# Mutating an antibody Fv against MsrB

The target is bacterial peptide methionine sulfoxide reductase MsrB.

Target sequence: MRKKIEKPDAEWREQLTPEQYEVTREKGTERPFSGDYQVTDVHGIYHCVCCNAPLFENEHKFDAGCGWPSFDRPLSSESVEEHFDTSHGMRRVEVTCGRCNAHLGHVFPDGPPTTGNRFCINSVALNFHEGE

Starting Fv, numbered sequentially along each chain: VH: DVQLQESGPSLVKPSQTLSLTCSVTGDSVTRKYWSWIRKFPGNRLEYMGFVNLKGYTRYNPSLKSRISITRDTSKNQYYLDLNSVTTEDTATYYCANLRKDYWGQGTLVTVSA VL: DIVLTQSPATLSVTPGNSVSLSCRASQSVEFNLHWYQQKSHESPRLLIKYADILESGIPSRFSGSGSGTDFTLSINSVETEDFGMYFCQQNMQGIRTFGGGTKLEIK

Predicted structure:
């Protein structure tokens, strides 16, 4: 069981850009294709922009054609949490950082055959750390 | 499955260049970071450096002027050259990819007159 | 460079008991801390990556915790196959560095 990182909202606002705060702390969504992350030829780990926890590995990224970075799985089962929501007649599963509850995006069951899952993640919620 | 195998001399004289080869099967030297690590007598590990997907290298500052890591994509091999060795370079040398936990079996190189 | 200090240097334990191994970093490595096991005449083996993520194929009696500068590897109910050397390693920035190791030996 991981210990959660908790901070007052004022500290998050001071630490994060307005867009980062809106997406990660207020459950906003970045516009499609608005992030600076594209398919790359490098290895690395995507970390939570809020708490620096490692979340996704570039090897699990795939091009879903939807304008947001997409992954077939998290780095581990504890890296993210999934929250079921049936509001508004749509079944969506929210994905949050397992350490600090930052809103990251959603997971859908229409992913590649490897896992069947598509973790559709706001690029503004991630920092990419290139390297081994 | 991916396998790494070190090869090279087991004995090198002081002041010579230690040269080792890592043969990679099951993956390409152009697709990952490939490292050299050594273990000294007394069980101390030292990370020596890497060559990455684009051929970029980075070396341990303690070895900077003596170390070179190169690769040959046609043979799917990468190499360690360590210049001007002394007896303090006696160690077991490993080739590895640390993120996937791929390791060679290690090769002991003794530096002795 | 980031220096990793492991303690104790040697830990003697009777199989079936639990142990904890310490790794301290000279400056914050955030979650970029990994644990390796090395038995005699074998290559190192990754146990825990990024502080607390268990590597595939590693028994669940191994666990990791910590962030920043203080990290712990725990082995619940040590088995005879667990004896050997344990190293922490950081990849926060620059060249990776290893701790000096802890030897786990039979009491």
């Amino acid at each position: 069981m991981r210990k959660k990182i908790e901070k007052p909202d004022a500290e998050w606002r001071e630490q994060l850009t307005p867009e980062q705060y809106e997406v990660t702390r207020e459950k906003g969504t970045e516009r499609p294709f608005s992030g600076d992350y594209q398919v790359t030829d490098v290895h690395g780990i995507y970390h939570c922009v809020c708490c620096n926890a490692p979340l996704f590995e570039n090897e699990h990224k795939f091009d879903a054609g939807c304008g947001w970075p997409s992954f077939d799985r998290p780095l581990s089962s504890e890296s993210v949490e999934e929250h079921f929501d049936t509001s508004h007649g749509m079944r969506r599963v929210e994905v949050t950082c397992g350490r600090c509850n930052a809103h990251l995006g959603h997971v859908f069951p229409d992913g590649p055959p490897t896992t069947g899952n598509r973790f559709c993640i706001n690029s503004v919620a991630l920092n990419f750390h290139e390297g081994e | 499955d991916v396998q790494l195998q070190e090869s090279g001399p087991s004995l090198v004289k002081p002041s010579q260049t230690l040269s080792l080869t890592c043969s990679v099967t099951g993956d390409s030297v152009t697709r990952k970071y490939w490292s050299w690590i050594r273990k000294f007598p007394g069980n101390r590990l030292e990370y020596m450096g890497f060559v990455n997907l684009k051929g970029y290298t980075r070396y341990n500052p303690s070895l900077k002027s003596r170390i070179s890591i190169t690769r040959d994509t046609s043979k799917n091999q990468y190499y360690l050259d360590l210049n001007s060795v002394t007896t303090e370079d006696t160690a077991t040398y490993y080739c590895a990819n640390l993120r996937k936990d791929y390791w060679g079996q290690g090769t002991l190189v003794t530096v002795s007159a | 460079d980031i220096v990793l200090t492991q303690s104790p240097a040697t830990l003697s334990v009777t199989p079936g008991n639990s142990v904890s191994l310490s790794c301290r970093a000279s400056q914050s490595v955030e979650f970029n801390l990994h644990w390796y096991q090395q038995k005699s005449h074998e290559s190192p083996r990754l146990l825990i990556k990024y502080a607390d993520i268990l590597e595939s194929g590693i028994p669940s009696r191994f666990s990791g915790s910590g962030s920043g500068t203080d990290f712990t590897l725990s082995i619940n109910s040590v088995e005879t196959e667990d004896f050997g050397m344990y190293f922490c390693q950081q990849n926060m920035q620059g060249i990776r560095t290893f701790g000096g190791g802890t030897k786990l030996e039979i009491k």

Every verdict on binding comes from a prediction, and structures and outcomes alike are computed rather than measured.

## Trial 1

Do heavy Y to T at position 33, heavy L to V at position 98 and light F to Y at position 31 together strengthen binding? In the starting design, our first template, heavy Y33 rests on target G131 and E132, and heavy L98 has no consistent partner. Light F31 sits against target I5, N52, A53, P54 and R99.

No, predicted binding gets far weaker. The variant cannot be placed reliably on the target, and no single mutation can be blamed. The template changes only when a variant beats it.

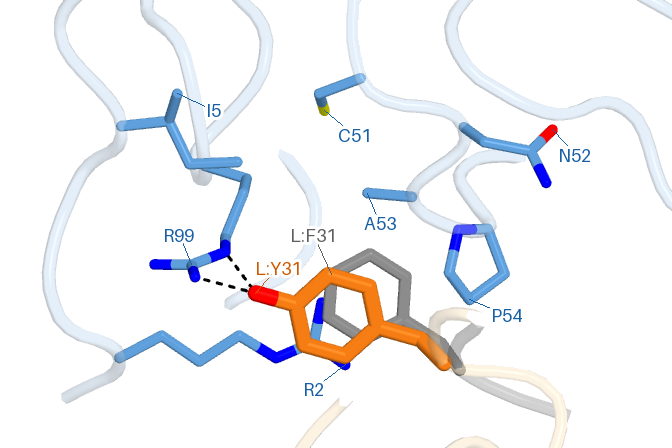
Light F to Y at position 31 near target I5, P54 and R99, with the old side chain gray, the new one orange and target residues blue. Dashes in these pictures mark polar contacts in a single prediction; the description keeps to bonds found in a majority of the models.

## Trial 2

Would the variant with light I to N at position 53 bind better or worse than the template? This CDR-L2 residue leans on target L75 and S76.

Far worse, by prediction, with no dependable binding position. This lone mutation suggests that the spot beside target L75 suits a nonpolar side chain better than an amide.

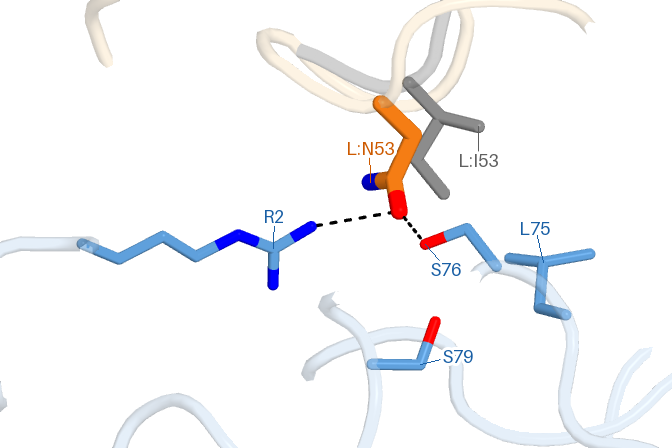
Light I to N at position 53 near target L75, S76 and S79.

## Trial 3

How does heavy N to Y at position 97, with light F to E at position 31, compare with the template? Heavy N97 only grazes target E132, while light F31 covers the patch around target A53 and P54.

It is predicted to underperform badly, and its placement is uncertain. A charge on that largely nonpolar patch may be costly, as may the extra bulk in CDR-H3.

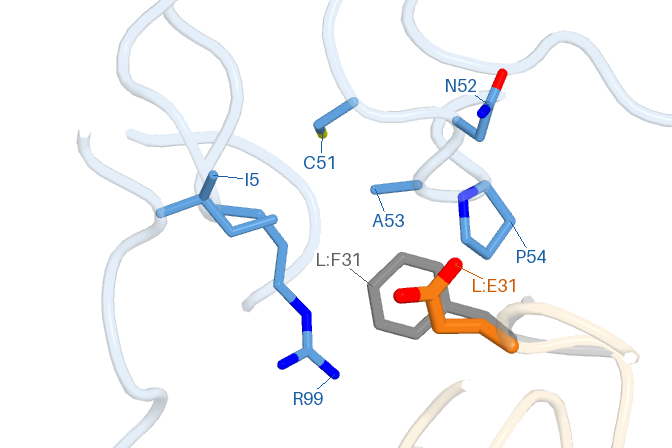
Light F to E at position 31, overlaid on the template's pose, near target I5, A53 and P54.

## Trial 4

Is combining heavy Y to D at position 33, heavy L to W at position 53 and light Y to L at position 50 a gain, a loss or neutral? Heavy Y33 contacts target G131 and E132, heavy L53 meets target H43, and light Y50 lies on target I45 and P54.

A large predicted loss, with no trustworthy complex. Repulsion between heavy D33 and the target's acidic tail is one possible cause among several.

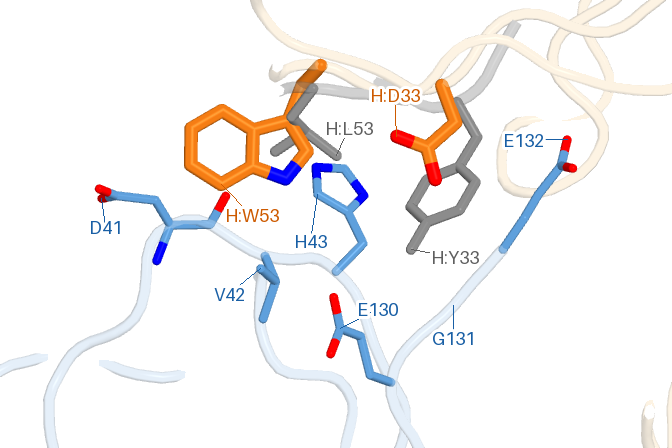
Heavy L to W at position 53 and Y to D at position 33, overlaid on the template's pose, near target H43, E130 and E132.

## Trial 5

Is it true that heavy N to R at position 97, with light Y to S at position 50, would impair recognition? Heavy N97 brushes target E132, and light Y50 covers target I45 and P54.

True, modelled recognition suffers greatly, and no clear arrangement emerges. S may be too small to replace the ring, though heavy R97 could also be responsible.

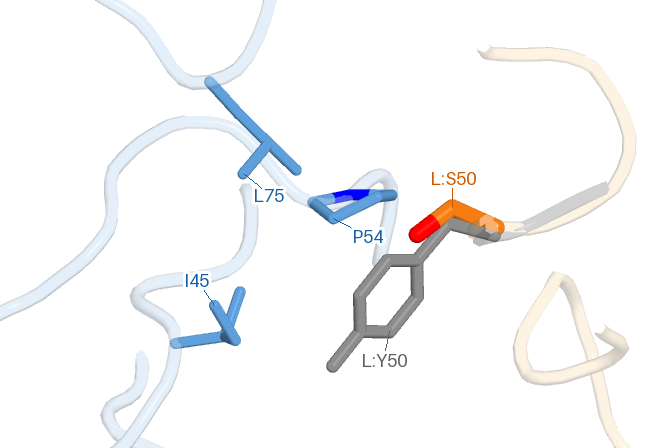
Light Y to S at position 50, overlaid on the template's pose, near target I45, P54 and L75.

## Trial 6

What would you anticipate from heavy L to S at position 98 and light Y to D at position 50? Heavy L98 makes no lasting target contact, whereas light Y50 presses on target I45 and P54.

A steep decline in computed binding, without a reliable structure. A carboxylate probably suits those nonpolar neighbours poorly, and heavy L98 might help shape its own loop.

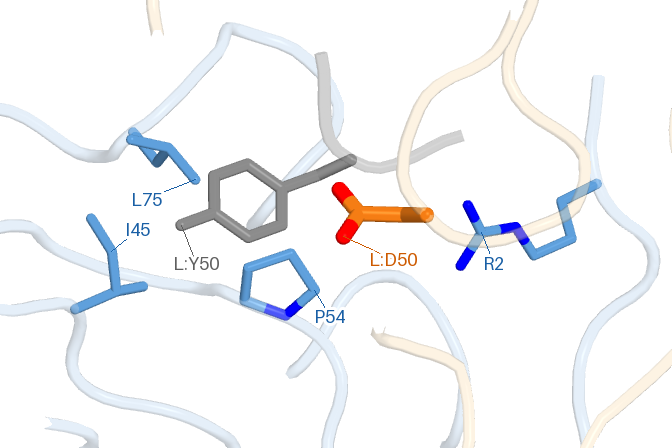
Light Y to D at position 50 near target I45, P54 and L75.

## Trial 7

Do heavy K to T at position 100 and light Y to G at position 50 tighten the hold on the target? Heavy K100 forms a salt bridge with target E59, and light Y50 touches target I45 and P54.

No, the predicted hold is far weaker and the geometry unresolved. The variant gives up both a charge and a ring, and either could matter.

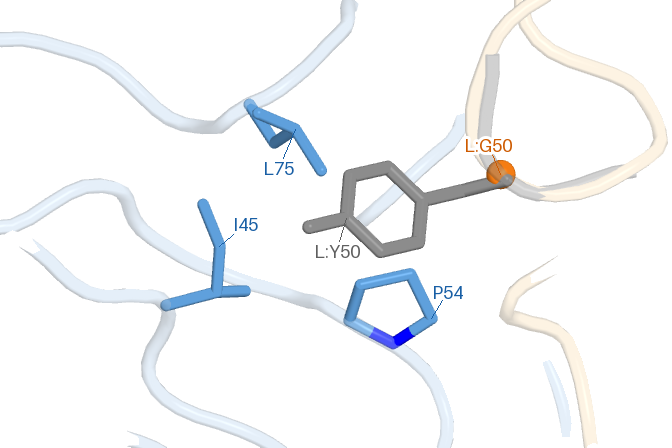
Light Y to G at position 50, overlaid on the template's pose, near target I45, P54 and L75.

## Trial 8

Would the variant with heavy K to R at position 100 bind better or worse than the template? This CDR-H3 residue pairs with target E59.

Better, by prediction, and the variant becomes the template. Heavy R100 bridges to target E57 instead, and heavy R99 gains contact with target I45. The longer reach and broader charged group of R may fit this acidic patch better.

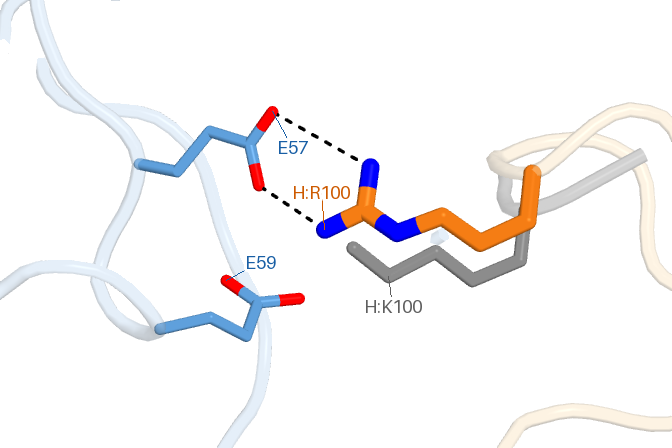
Heavy K to R at position 100 near target E57 and E59.

## Trial 9

How does light N to T at position 32 compare with the template? Light N32 just skims target H47.

It probably matches the template in predicted binding, so it is not kept. Light T32 remains at the fringe of target H47, which may explain the tolerance. Heavy Y33 picks up contact with target H43, without evident benefit.

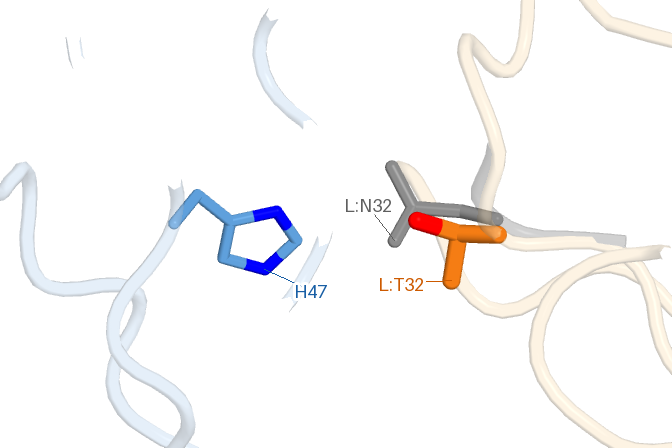
Light N to T at position 32 near target H47.

## Trial 10

Are three light mutations, E to Q at position 30, F to Q at position 31 and R to K at position 96, together a gain, a loss or neutral? Light E30 touches target N52, and light F31 contacts target I5, N52, A53 and R99. Light R96 lies against target E132 and hydrogen bonds to its backbone.

A large computed loss, leaving no credible placement. Losing the ring is a plausible cause, but the other two mutations cannot be excluded.

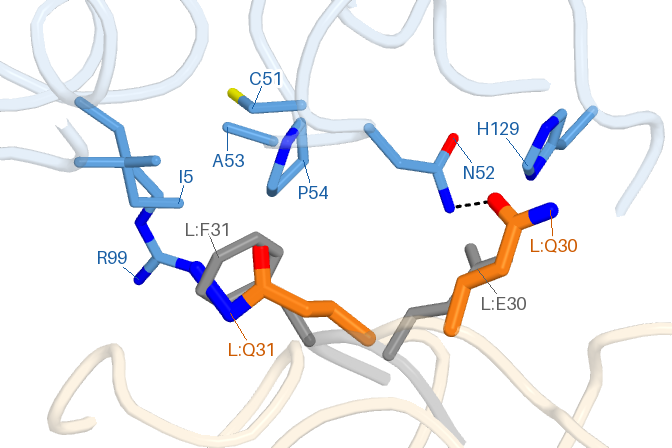
Light F to Q at position 31 and E to Q at position 30 near target I5, N52 and R99.

## Trial 11

Is it true that heavy R to K at position 31, with light N to L at position 91, would impair recognition? The backbone of heavy R31 hydrogen bonds to target H43, and light N91 bonds to the backbone of target E132.

Not true; predicted recognition improves, and both mutations enter the template. Heavy K31 keeps the backbone bond, while light L91 loses its bond and hardly reaches target E132. These contacts do not explain the gain, and neither mutation is tested alone.

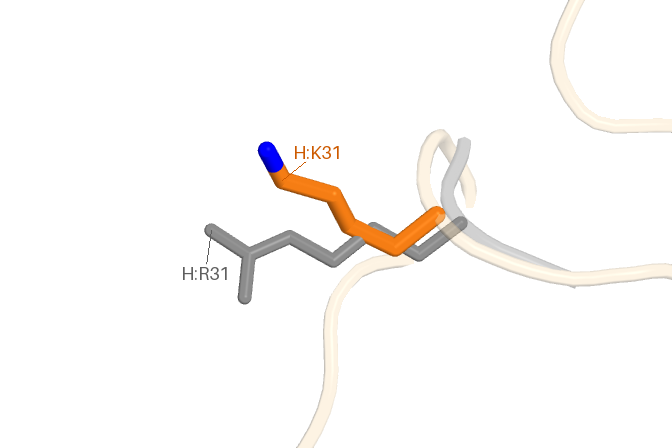
Heavy R to K at position 31, with no target residue close enough to draw.

## Trial 12

What would you expect from heavy Y to L at position 33, heavy R to K at position 100 and light I to Q at position 53? Heavy Y33 now contacts target H43, G131 and E132. Heavy R100 pairs with target E57, and light I53 rests on target L75 and S76.

A sharp predicted decline, too uncertain in structure to show new contacts. All three are suspects: one removes a ring, one undoes trial 8, and one introduces an amide as in trial 2.

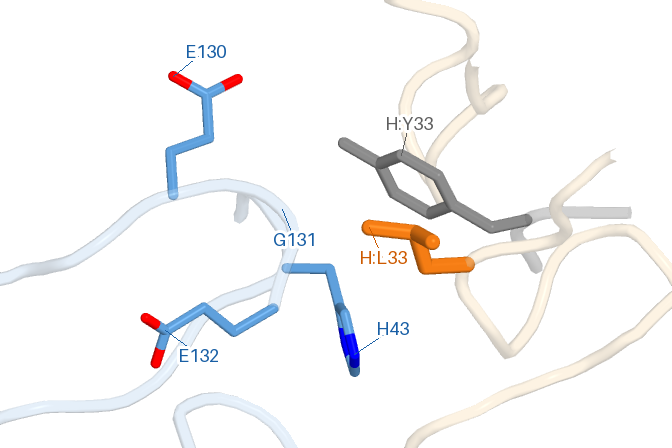
Heavy Y to L at position 33 near target H43, E130, G131 and E132.

## Trial 13

Do three heavy mutations in CDR-H2, N to R at position 52, L to T at position 53 and Y to S at position 56, strengthen binding? Of the old residues, only heavy L53 has a steady partner, target H43.

Yes, modelled binding strengthens, and all three join the template. Heavy R52 forms a salt bridge with target E130. Heavy T53 stays against target H43 and hydrogen bonds to the backbone of target D41, while heavy S56 has no regular contact.

Heavy Y33 also settles against target E130, hydrogen bonding to it and to the backbone of target H43. This polar network probably outweighs two losses, the contact of light I53 with target L75 and a salt bridge from light R96 to target E132. The credit belongs to the mutations as a group.

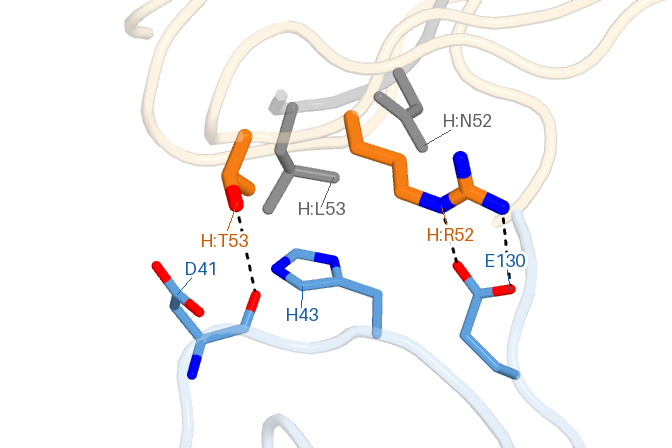
Heavy L to T at position 53 and N to R at position 52 near target D41, H43 and E130.

## Trial 14

How would a variant with three light mutations, E to R at position 30, Y to W at position 50 and D to H at position 52, fare against the template? Light E30 touches and hydrogen bonds to target N52, and light Y50 lies on target P54 and L75. Light D52 forms salt bridges with target R2 and R99.

It is predicted to bind far worse, so the template stands. Light R30 touches target N52 without the bond, light W50 covers target I45, P54 and L75, and light H52 hydrogen bonds to target E78 and R99.

Target E132 gains interactions with heavy F50, heavy R99 and light R96 but loses its packing with heavy L98. Heavy R99 also loses its bridge to target E57. The broken charge pairs may cost more than the new contacts repay.

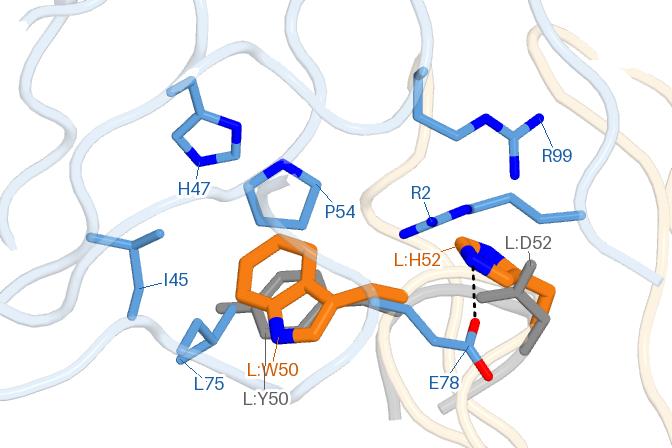
Light Y to W at position 50 and D to H at position 52 near target R2, I45, P54, L75, E78 and R99.

## What the target wants from a binder

The best design comes from trial 13 and is predicted to bind far better than the start. It carries heavy K31, R52, T53, S56 and R100, plus light L91.

Final sequence: VH: DVQLQESGPSLVKPSQTLSLTCSVTGDSVTKKYWSWIRKFPGNRLEYMGFVRTKGSTRYNPSLKSRISITRDTSKNQYYLDLNSVTTEDTATYYCANLRRDYWGQGTLVTVSA VL: DIVLTQSPATLSVTPGNSVSLSCRASQSVEFNLHWYQQKSHESPRLLIKYADILESGIPSRFSGSGSGTDFTLSINSVETEDFGMYFCQQLMQGIRTFGGGTKLEIK

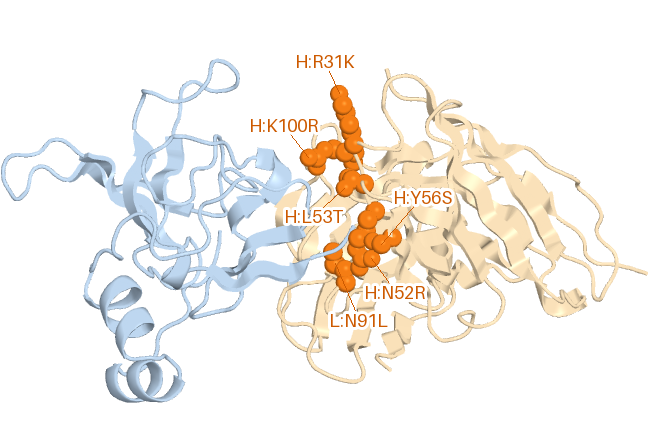
The final complex, with the target pale blue, the binder pale orange and side chains that differ from the start as orange spheres.

On the heavy chain, the predictions favor positive side chains facing acidic ones: heavy R99 and R100 at the patch formed by target E57 and E59, and heavy R52 at target E130. Only heavy R100 shows a benefit in isolation. They also favor a ring with a hydroxyl at heavy 33 and a small hydrogen-bonding residue at heavy 53, both beside target H43.

On the light chain, they favor keeping the rings of F31 and Y50 around target P54, a nonpolar residue at position 53, an acid at position 52 facing target R2 and R99, and light R96 at target E132.

The predictions argue against an amide at light 53. They also disfavor replacing the rings at heavy 33, light 31 and light 50, even with other aromatics at the two light positions, or removing the acid at light 52, although those warnings all come from combined mutations.